# Substitutions in a minibinder against a bacterial UPF0033 domain-containing protein

The binder covered a mostly helical surface of its target, a bacterial UPF0033 domain-containing protein. Leucine, proline, alanine and methionine side chains formed a nonpolar patch there, bordered by asparagines, arginines and a lysine.

Target sequence: MSEQKIKTVKIDVCGQICPSTLLTTLREVNTHKTLLRSGELQLVILTDNFDSVNRASEAVGNMGYRIDVLDLKKHFQVTISRG

Starting minibinder, 79 residues: SMIIAEIDALLRRARRLMRQARRQGDNERLAFVAILHQVLQSLKARVKKDPSAKVRKIVRADLAIFRELLTEVRNDLNN

Here is the predicted structure of the unmutated complex.
């Protein structure tokens, strides 16, 4: 099987106050939804707001996307991809 | 206050869109609008707790994004 190359769009929203970080995340998911749904793109969100991680994970999970959260100690990395 | 009324109007729009998405069986749009509704409720609570001009300015910028997203959902459901 040939390896599928996935495009990564990285968004740094550290320093944004709640709920602006979640809202920005939702807008980016909506903007890229066609390629996210096809599996050709993954979205990587960097945030320093833990409440935003929890809300984003619940929201995009309910929309059918896969979410992977990595705690980088000073930031969170939230990867959103096709479920 | 005027910003609370704006948030309440957006909450009503979101509820109408959730009903429409539910009727159409569009579970993705329903989930998207449901979280927008939850975020709007949190935003309303924050404005009530801290009604400072600084918070109102930040919130008003967020409301513009909410209007954009709700409009996009309506267009998607009507296509």
């Amino acid at each position: 099987m040939s390896e599928q190359k996935i495009k990564t769009v990285k968004i740094d929203v550290c320093g944004q106050i709640c709920p602006s970080t979640l809202l920005t995340t939702l807008r980016e998911v909506n903007t890229h939804k066609t390629l996210l749904r096809s599996g050709e793109l993954q979205l990587v969100i960097l945030t320093d707001n833990f409440d935003s991680v929890n809300r984003a994970s619940e929201a995009v999970g309910n929309m059918g996307y896969r979410i992977d959260v990595l705690d980088l100690k000073k930031h969170f990395q939230v990867t959103i991809s096709r479920g | 206050s005027m910003i609370i009324a704006e948030i309440d109007a957006l909450l009503r729009r979101a509820r109408r869109l959730m009903r429409q998405a539910r009727r159409q069986g569009d579970n993705e749009r329903l989930a998207f609008v449901a979280i927008l509704h939850q975020v709007l409720q949190s935003l309303k609570a924050r404005v009530k707790k801290d009604p400072s001009a600084k918070v109102r300015k930040i919130v008003r910028a967020d409301l513009a994004i909410f209007r954009e997203l709700l409009t996009e959902v309506r267009n998607d459901l009507n296509n």

Helices 2 and 3 of the binder lay across target P19, L22, L23, L26 and M63, while acidic binder residues met target K33 and R37 at one end of the patch. All structures were modelled, and every statement about binding rests on a computed assessment of the interface rather than a measurement. Each step was made on, and compared with, the best design up to that point, called the baseline.

## 1. F32Y

Binder F32, on helix 2, rested against target L26, N30 and M63. Its replacement by tyrosine was predicted to leave binding about the same and was not kept. The ring retained its neighbours, and the hydroxyl formed a hydrogen bond to the backbone of target L26. That bond may only have repaid the cost of taking the hydroxyl out of water.

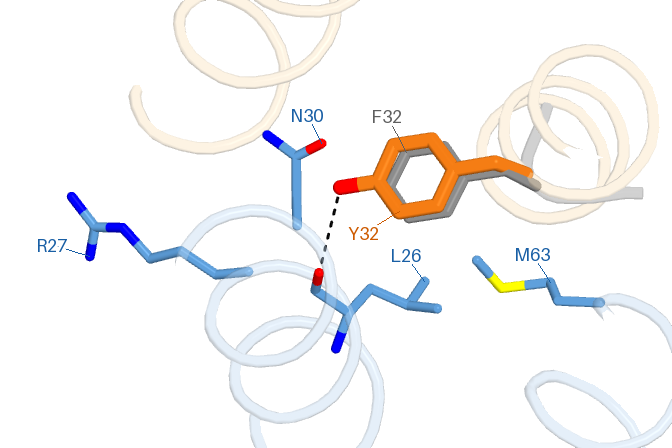
F32Y beside target L26, R27, N30 and M63, with the old side chain in gray, the new one in orange and target residues in blue. Each close-up shows one of several predicted models, with close polar atoms joined by dashes; a bond that most other predictions lack is treated as absent in the text.

## 2. F32V

The same phenylalanine, in contact with target L26, N30 and M63, was changed to valine. This was predicted to diminish binding greatly, and the baseline stood. The complex could not be modelled reliably, so no new contacts could be assigned. A short, β-branched side chain plausibly failed to reach target L26 and M63.

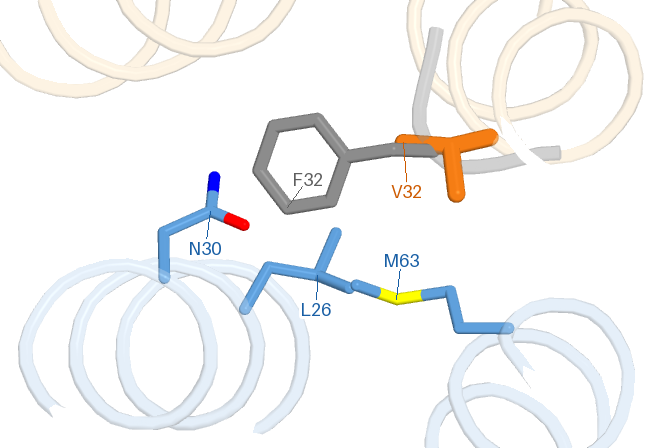
F32V with target L26, N30 and M63.

## 3. L43I

Isoleucine replaced binder L43, which lay against target P19 from helix 2. Predicted binding was essentially unchanged, and leucine stayed. The isomer also met the proline, suggesting that this contact was insensitive to where the side chain branched.

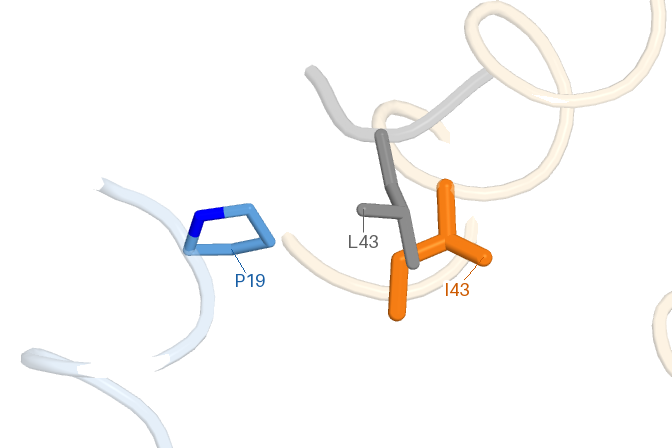
L43I next to target P19.

## 4. S42E

Binder S42 on helix 2, which only grazed target R55, became glutamate. The substitution was predicted to boost binding greatly and entered the baseline. E42 formed a salt bridge with target R55, and binder I35 gained contact with target L22. The longer, negatively charged side chain probably supplied a partner for an arginine that serine could hardly reach.

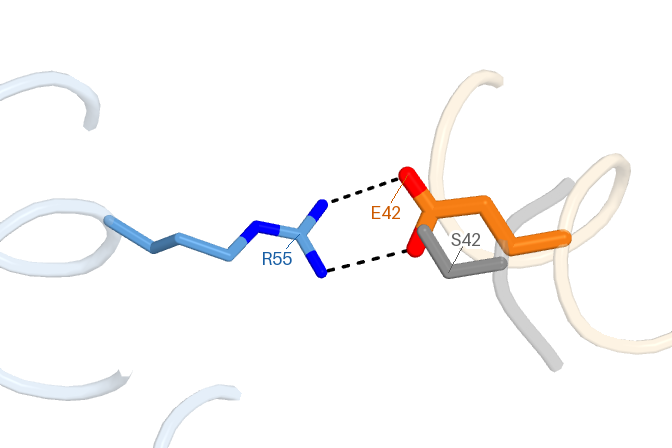
S42E and target R55.

## 5. L43N

Binder L43, the neighbour of target P19, was exchanged for polar asparagine. No appreciable change in binding was predicted, and the substitution was set aside. N43 kept only a faint contact with the proline. Together with the isoleucine result, this implied that position 43 contributed little to the interface.

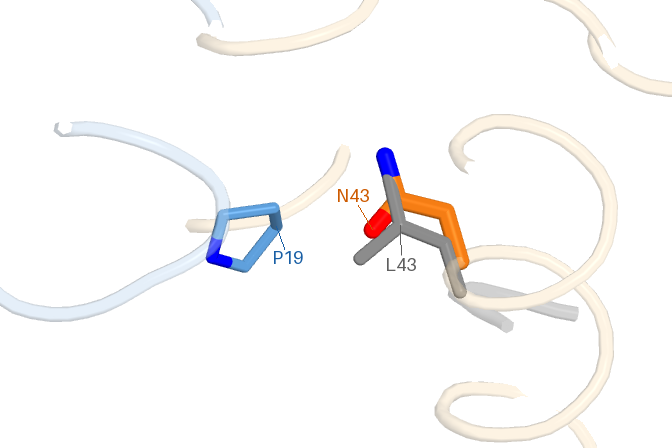
L43N next to target P19.

## 6. A31H

Histidine was placed at binder A31, a helix 2 residue nestled against target N62 and M63. It was predicted to diminish binding, so alanine remained. H31 merely brushed target N62, and binder E28 lost its packing against target M63 and Y65, although binder L69 picked up target N30. The ring was probably too large for a spot where the two proteins approached closely.

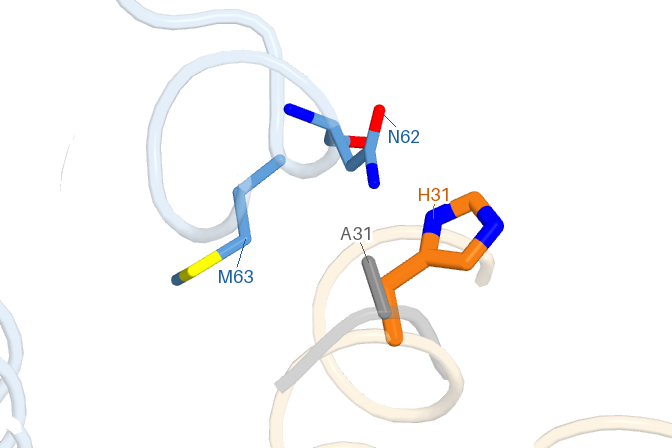
A31H with target N62 and M63.

## 7. E68D

Binder E68 on helix 3, which formed a salt bridge with target R27 in the baseline, was shortened to aspartate. Predicted binding held level, and glutamate was retained. D68 had no consistent contact with the target. The bridge therefore seemed to be worth little, as is common when water competes for both charges.

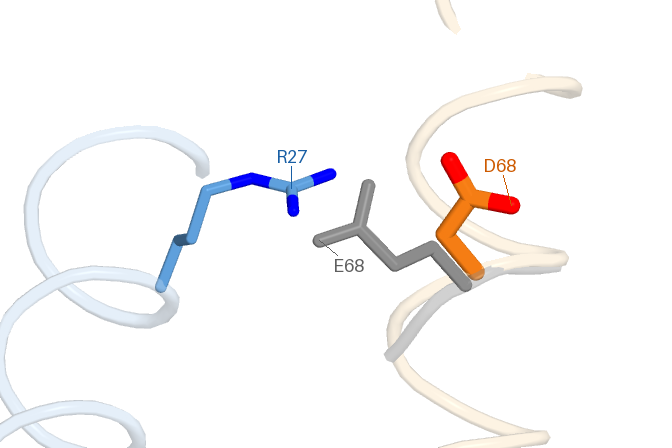
E68D and target R27.

## 8. I65Y

Tyrosine replaced binder I65, which sat against target L23 and R27 from helix 3. The change was predicted to diminish binding and was dropped. The tyrosine touched the same residues, and binder R29 was no longer close to the like charge of target K33. These contacts did not explain the loss, though a bulky ring with a polar tip may have fitted less well than isoleucine.

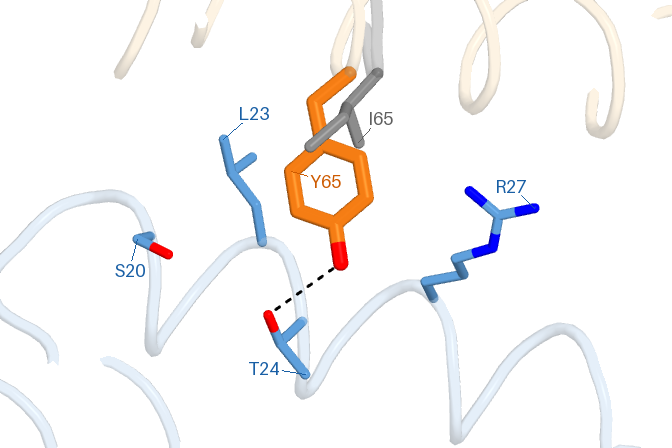
I65Y among target S20, L23, T24 and R27.

## 9. Q38F

Binder Q38, on helix 2 and in marginal contact with target R55, became phenylalanine. The aromatic residue was predicted to diminish binding, leaving the baseline as it was. F38 engaged the arginine no better, while binder I35 traded target L22 for M63. The ring may have disturbed nearby packing without adding a useful contact of its own.

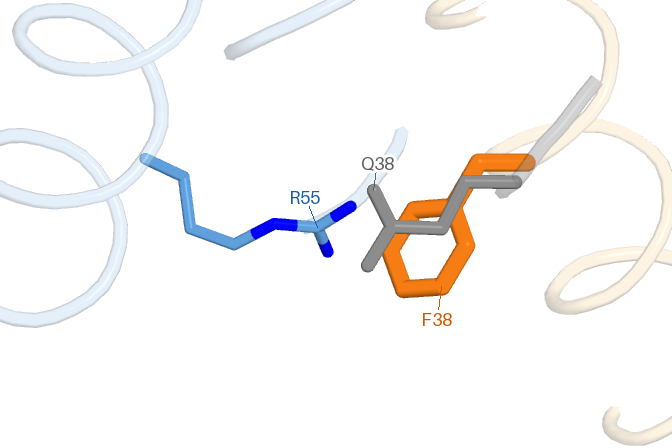
Q38F beside target R55.

## 10. E68Q

Glutamine removed the charge of binder E68, the salt-bridge partner of target R27. Binding was predicted to be largely unaffected, and the variant was not carried forward. Q68 only skimmed the arginine, which again suggested that this ion pair was dispensable.

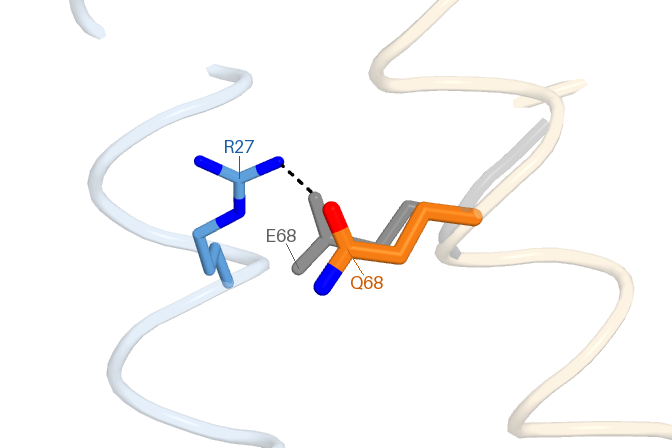
E68Q and target R27.

## 11. E28Q

Binder E28 on helix 2 formed a salt bridge with target R37, leaned on target M63 and Y65, and hydrogen-bonded to that tyrosine. Converting it to glutamine was predicted to diminish binding, so the acid stayed. Q28 hydrogen-bonded to target R37 and the M63 backbone and still lay against M63, but the salt bridge and the tyrosine contacts were gone. Binder L69 gained target N30. The neutral amide apparently could not replace a carboxylate that served both an arginine and a tyrosine.

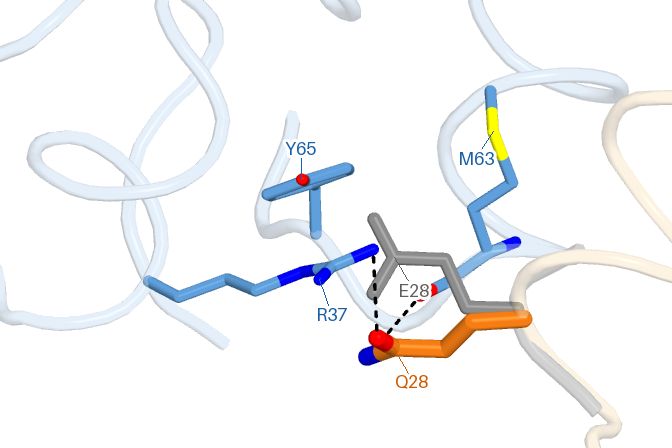
E28Q with target R37, M63 and Y65.

## 12. Q38W+E42W

Tryptophans replaced both binder Q38, which lightly touched target R55, and binder E42, which formed a salt bridge with it. The pair was predicted to diminish binding sharply and was discarded. W38 lay against target L22 and R55, W42 met target C18 and P19, and binder I35 lost target L22. The new nonpolar contacts probably did not make up for the lost bridge. Bulk at position 38 may also have hurt, as with phenylalanine, but the two effects were not separated.

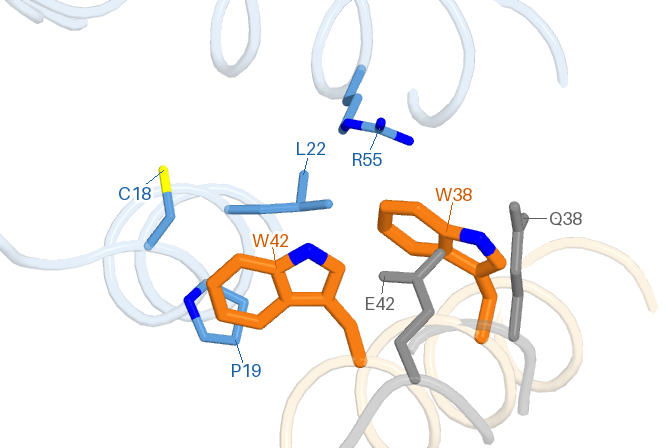
Q38W+E42W with target C18, P19, L22 and R55.

## 13. I35T

Binder I35, which reached from helix 2 to target L22, L26 and A59, was changed to threonine. This was predicted to boost binding, and the variant became the baseline. T35 kept the same partners, and binder R29 gained a hydrogen bond to target N30. The unchanged local contacts gave no clear explanation, but a smaller β-branched residue may have let the helix settle more favorably.

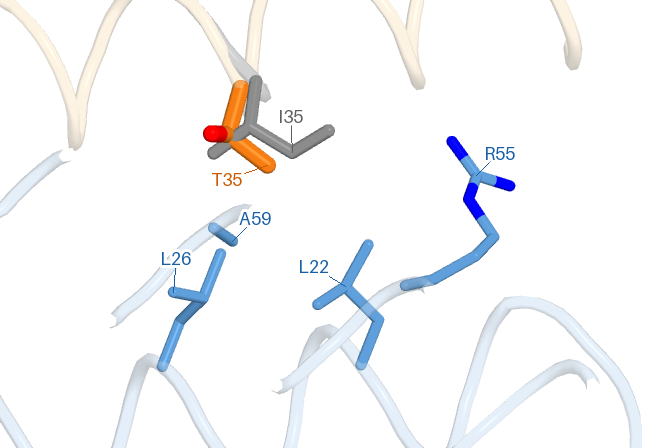
I35T among target L22, L26, R55 and A59.

## 14. D62L

Leucine took the place of binder D62, a helix 3 residue then resting on target L23. Predicted binding stayed about where it was, and aspartate was kept. L62 contacted target P19 instead. Elsewhere, binder D26 formed a salt bridge with target R37, binder E28 packed against that arginine, and binder R29 lay against target K33 without their charges being close. Binder T35, however, lost target L26. Gains and losses may have cancelled.

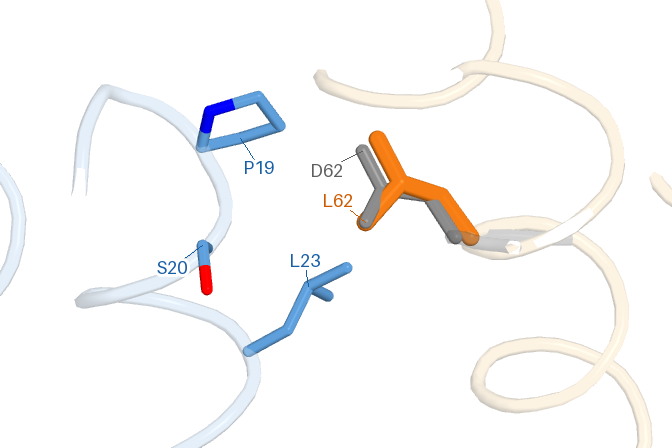
D62L with target P19, S20 and L23.

## 15. E68K+E72L

On helix 3, binder E68, paired with target R27, became lysine, and binder E72, in slight contact with target N30, became leucine. Together they were predicted to diminish binding greatly, and neither was retained. K68 found no stable partner, and L72 remained at the fringe of target N30. Since neutralizing position 68 had been tolerated, the lost bridge alone was an unlikely cause. Removing two acids and adding a positive charge near a basic surface may have been responsible, although neither substitution was tested alone.

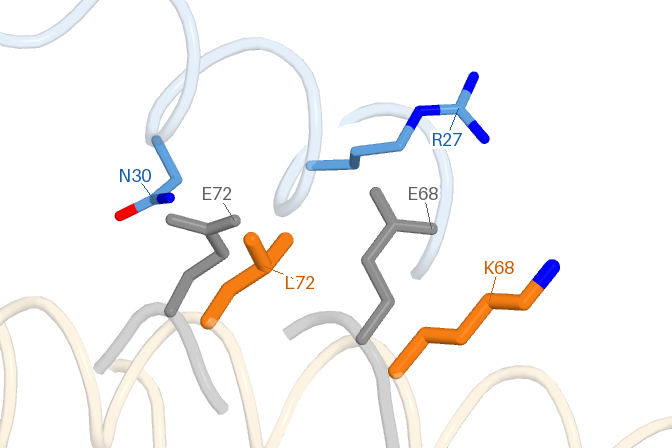
E68K+E72L with target R27 and N30.

## 16. F32L+F66I

Binder F32, against target L26, N30 and M63, became leucine, while binder F66 on helix 3, against target L23, became isoleucine. The combination was predicted to boost binding greatly, and both substitutions joined the baseline. L32 kept target L26 and M63, and I66 kept target L23. Binder V39 now reached L23 as well, and binder D62 touched and hydrogen-bonded to target S20, whereas binder R29 lost its bond to target N30.

The smaller aliphatic residues may have let both helices seat more snugly, with leucine retaining a reach that valine lacked at position 32. The gain could not be assigned to either substitution alone.

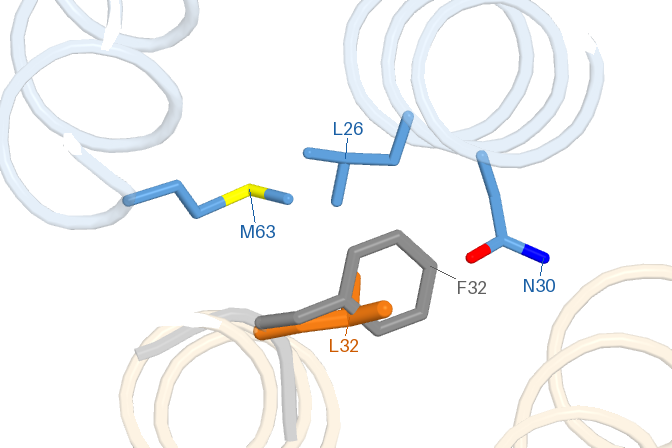
F32L with target L26, N30 and M63.

## 17. L69W

Binder L69 on helix 3, lodged among target L26, R27 and N30, was enlarged to tryptophan. The substitution was predicted to diminish binding severely and was rejected. W69 had the same neighbours, while binder L43 gained contact with target P19 and binder D62 lost its packing against target S20. The indole may have been too large for the site, shifting the binder on the surface.

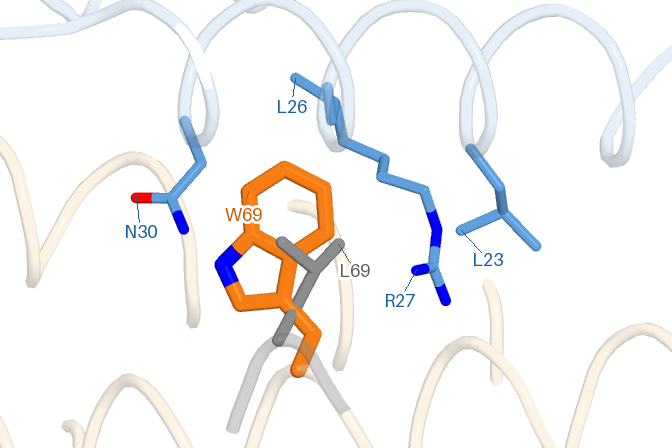
L69W among target L23, L26, R27 and N30.

## The best design and what the predictions favored

The best design came from step 16 and carried F32L+I35T+S42E+F66I. Relative to the start, these substitutions were together predicted to boost binding greatly, and the interface was modelled with confidence.

Final sequence: SMIIAEIDALLRRARRLMRQARRQGDNERLALVATLHQVLQELKARVKKDPSAKVRKIVRADLAIIRELLTEVRNDLNN

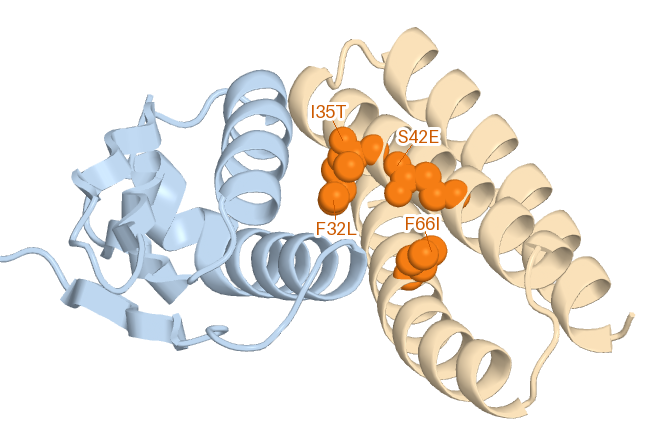
The whole final complex, with the target in pale blue, the binder in pale orange and the side chains that differ from the start as orange spheres.

Over the nonpolar patch formed by target P19, L23, L26 and M63, the predictions favored small or medium-sized side chains. Binder A31, L32, T35 and V39 supplied these from helix 2, and I65, I66 and L69 from helix 3. Position 32 appeared to need more reach than valine offered, and did best as leucine in combination with I66. Threonine was preferred to isoleucine at position 35.

At the basic rim, the predictions favored glutamate at binder position 42, facing target R55, and at position 28, facing target R37 and Y65. Not every salt bridge counted equally: the one from binder E68 to target R27 could be lost at little predicted cost, and the one from binder D76 to target K33 went untested. Binder positions 43 and 62 accepted both polar and nonpolar residues.

The changes to avoid, according to the predictions, were bulky rings at binder positions 31, 38, 65 and 69, loss of the acid at 28 or 42, and lysine at 68 combined with leucine at 72. Overall, they favored a compact, mostly aliphatic binding face, flanked by carboxylates that reached target R37 and R55.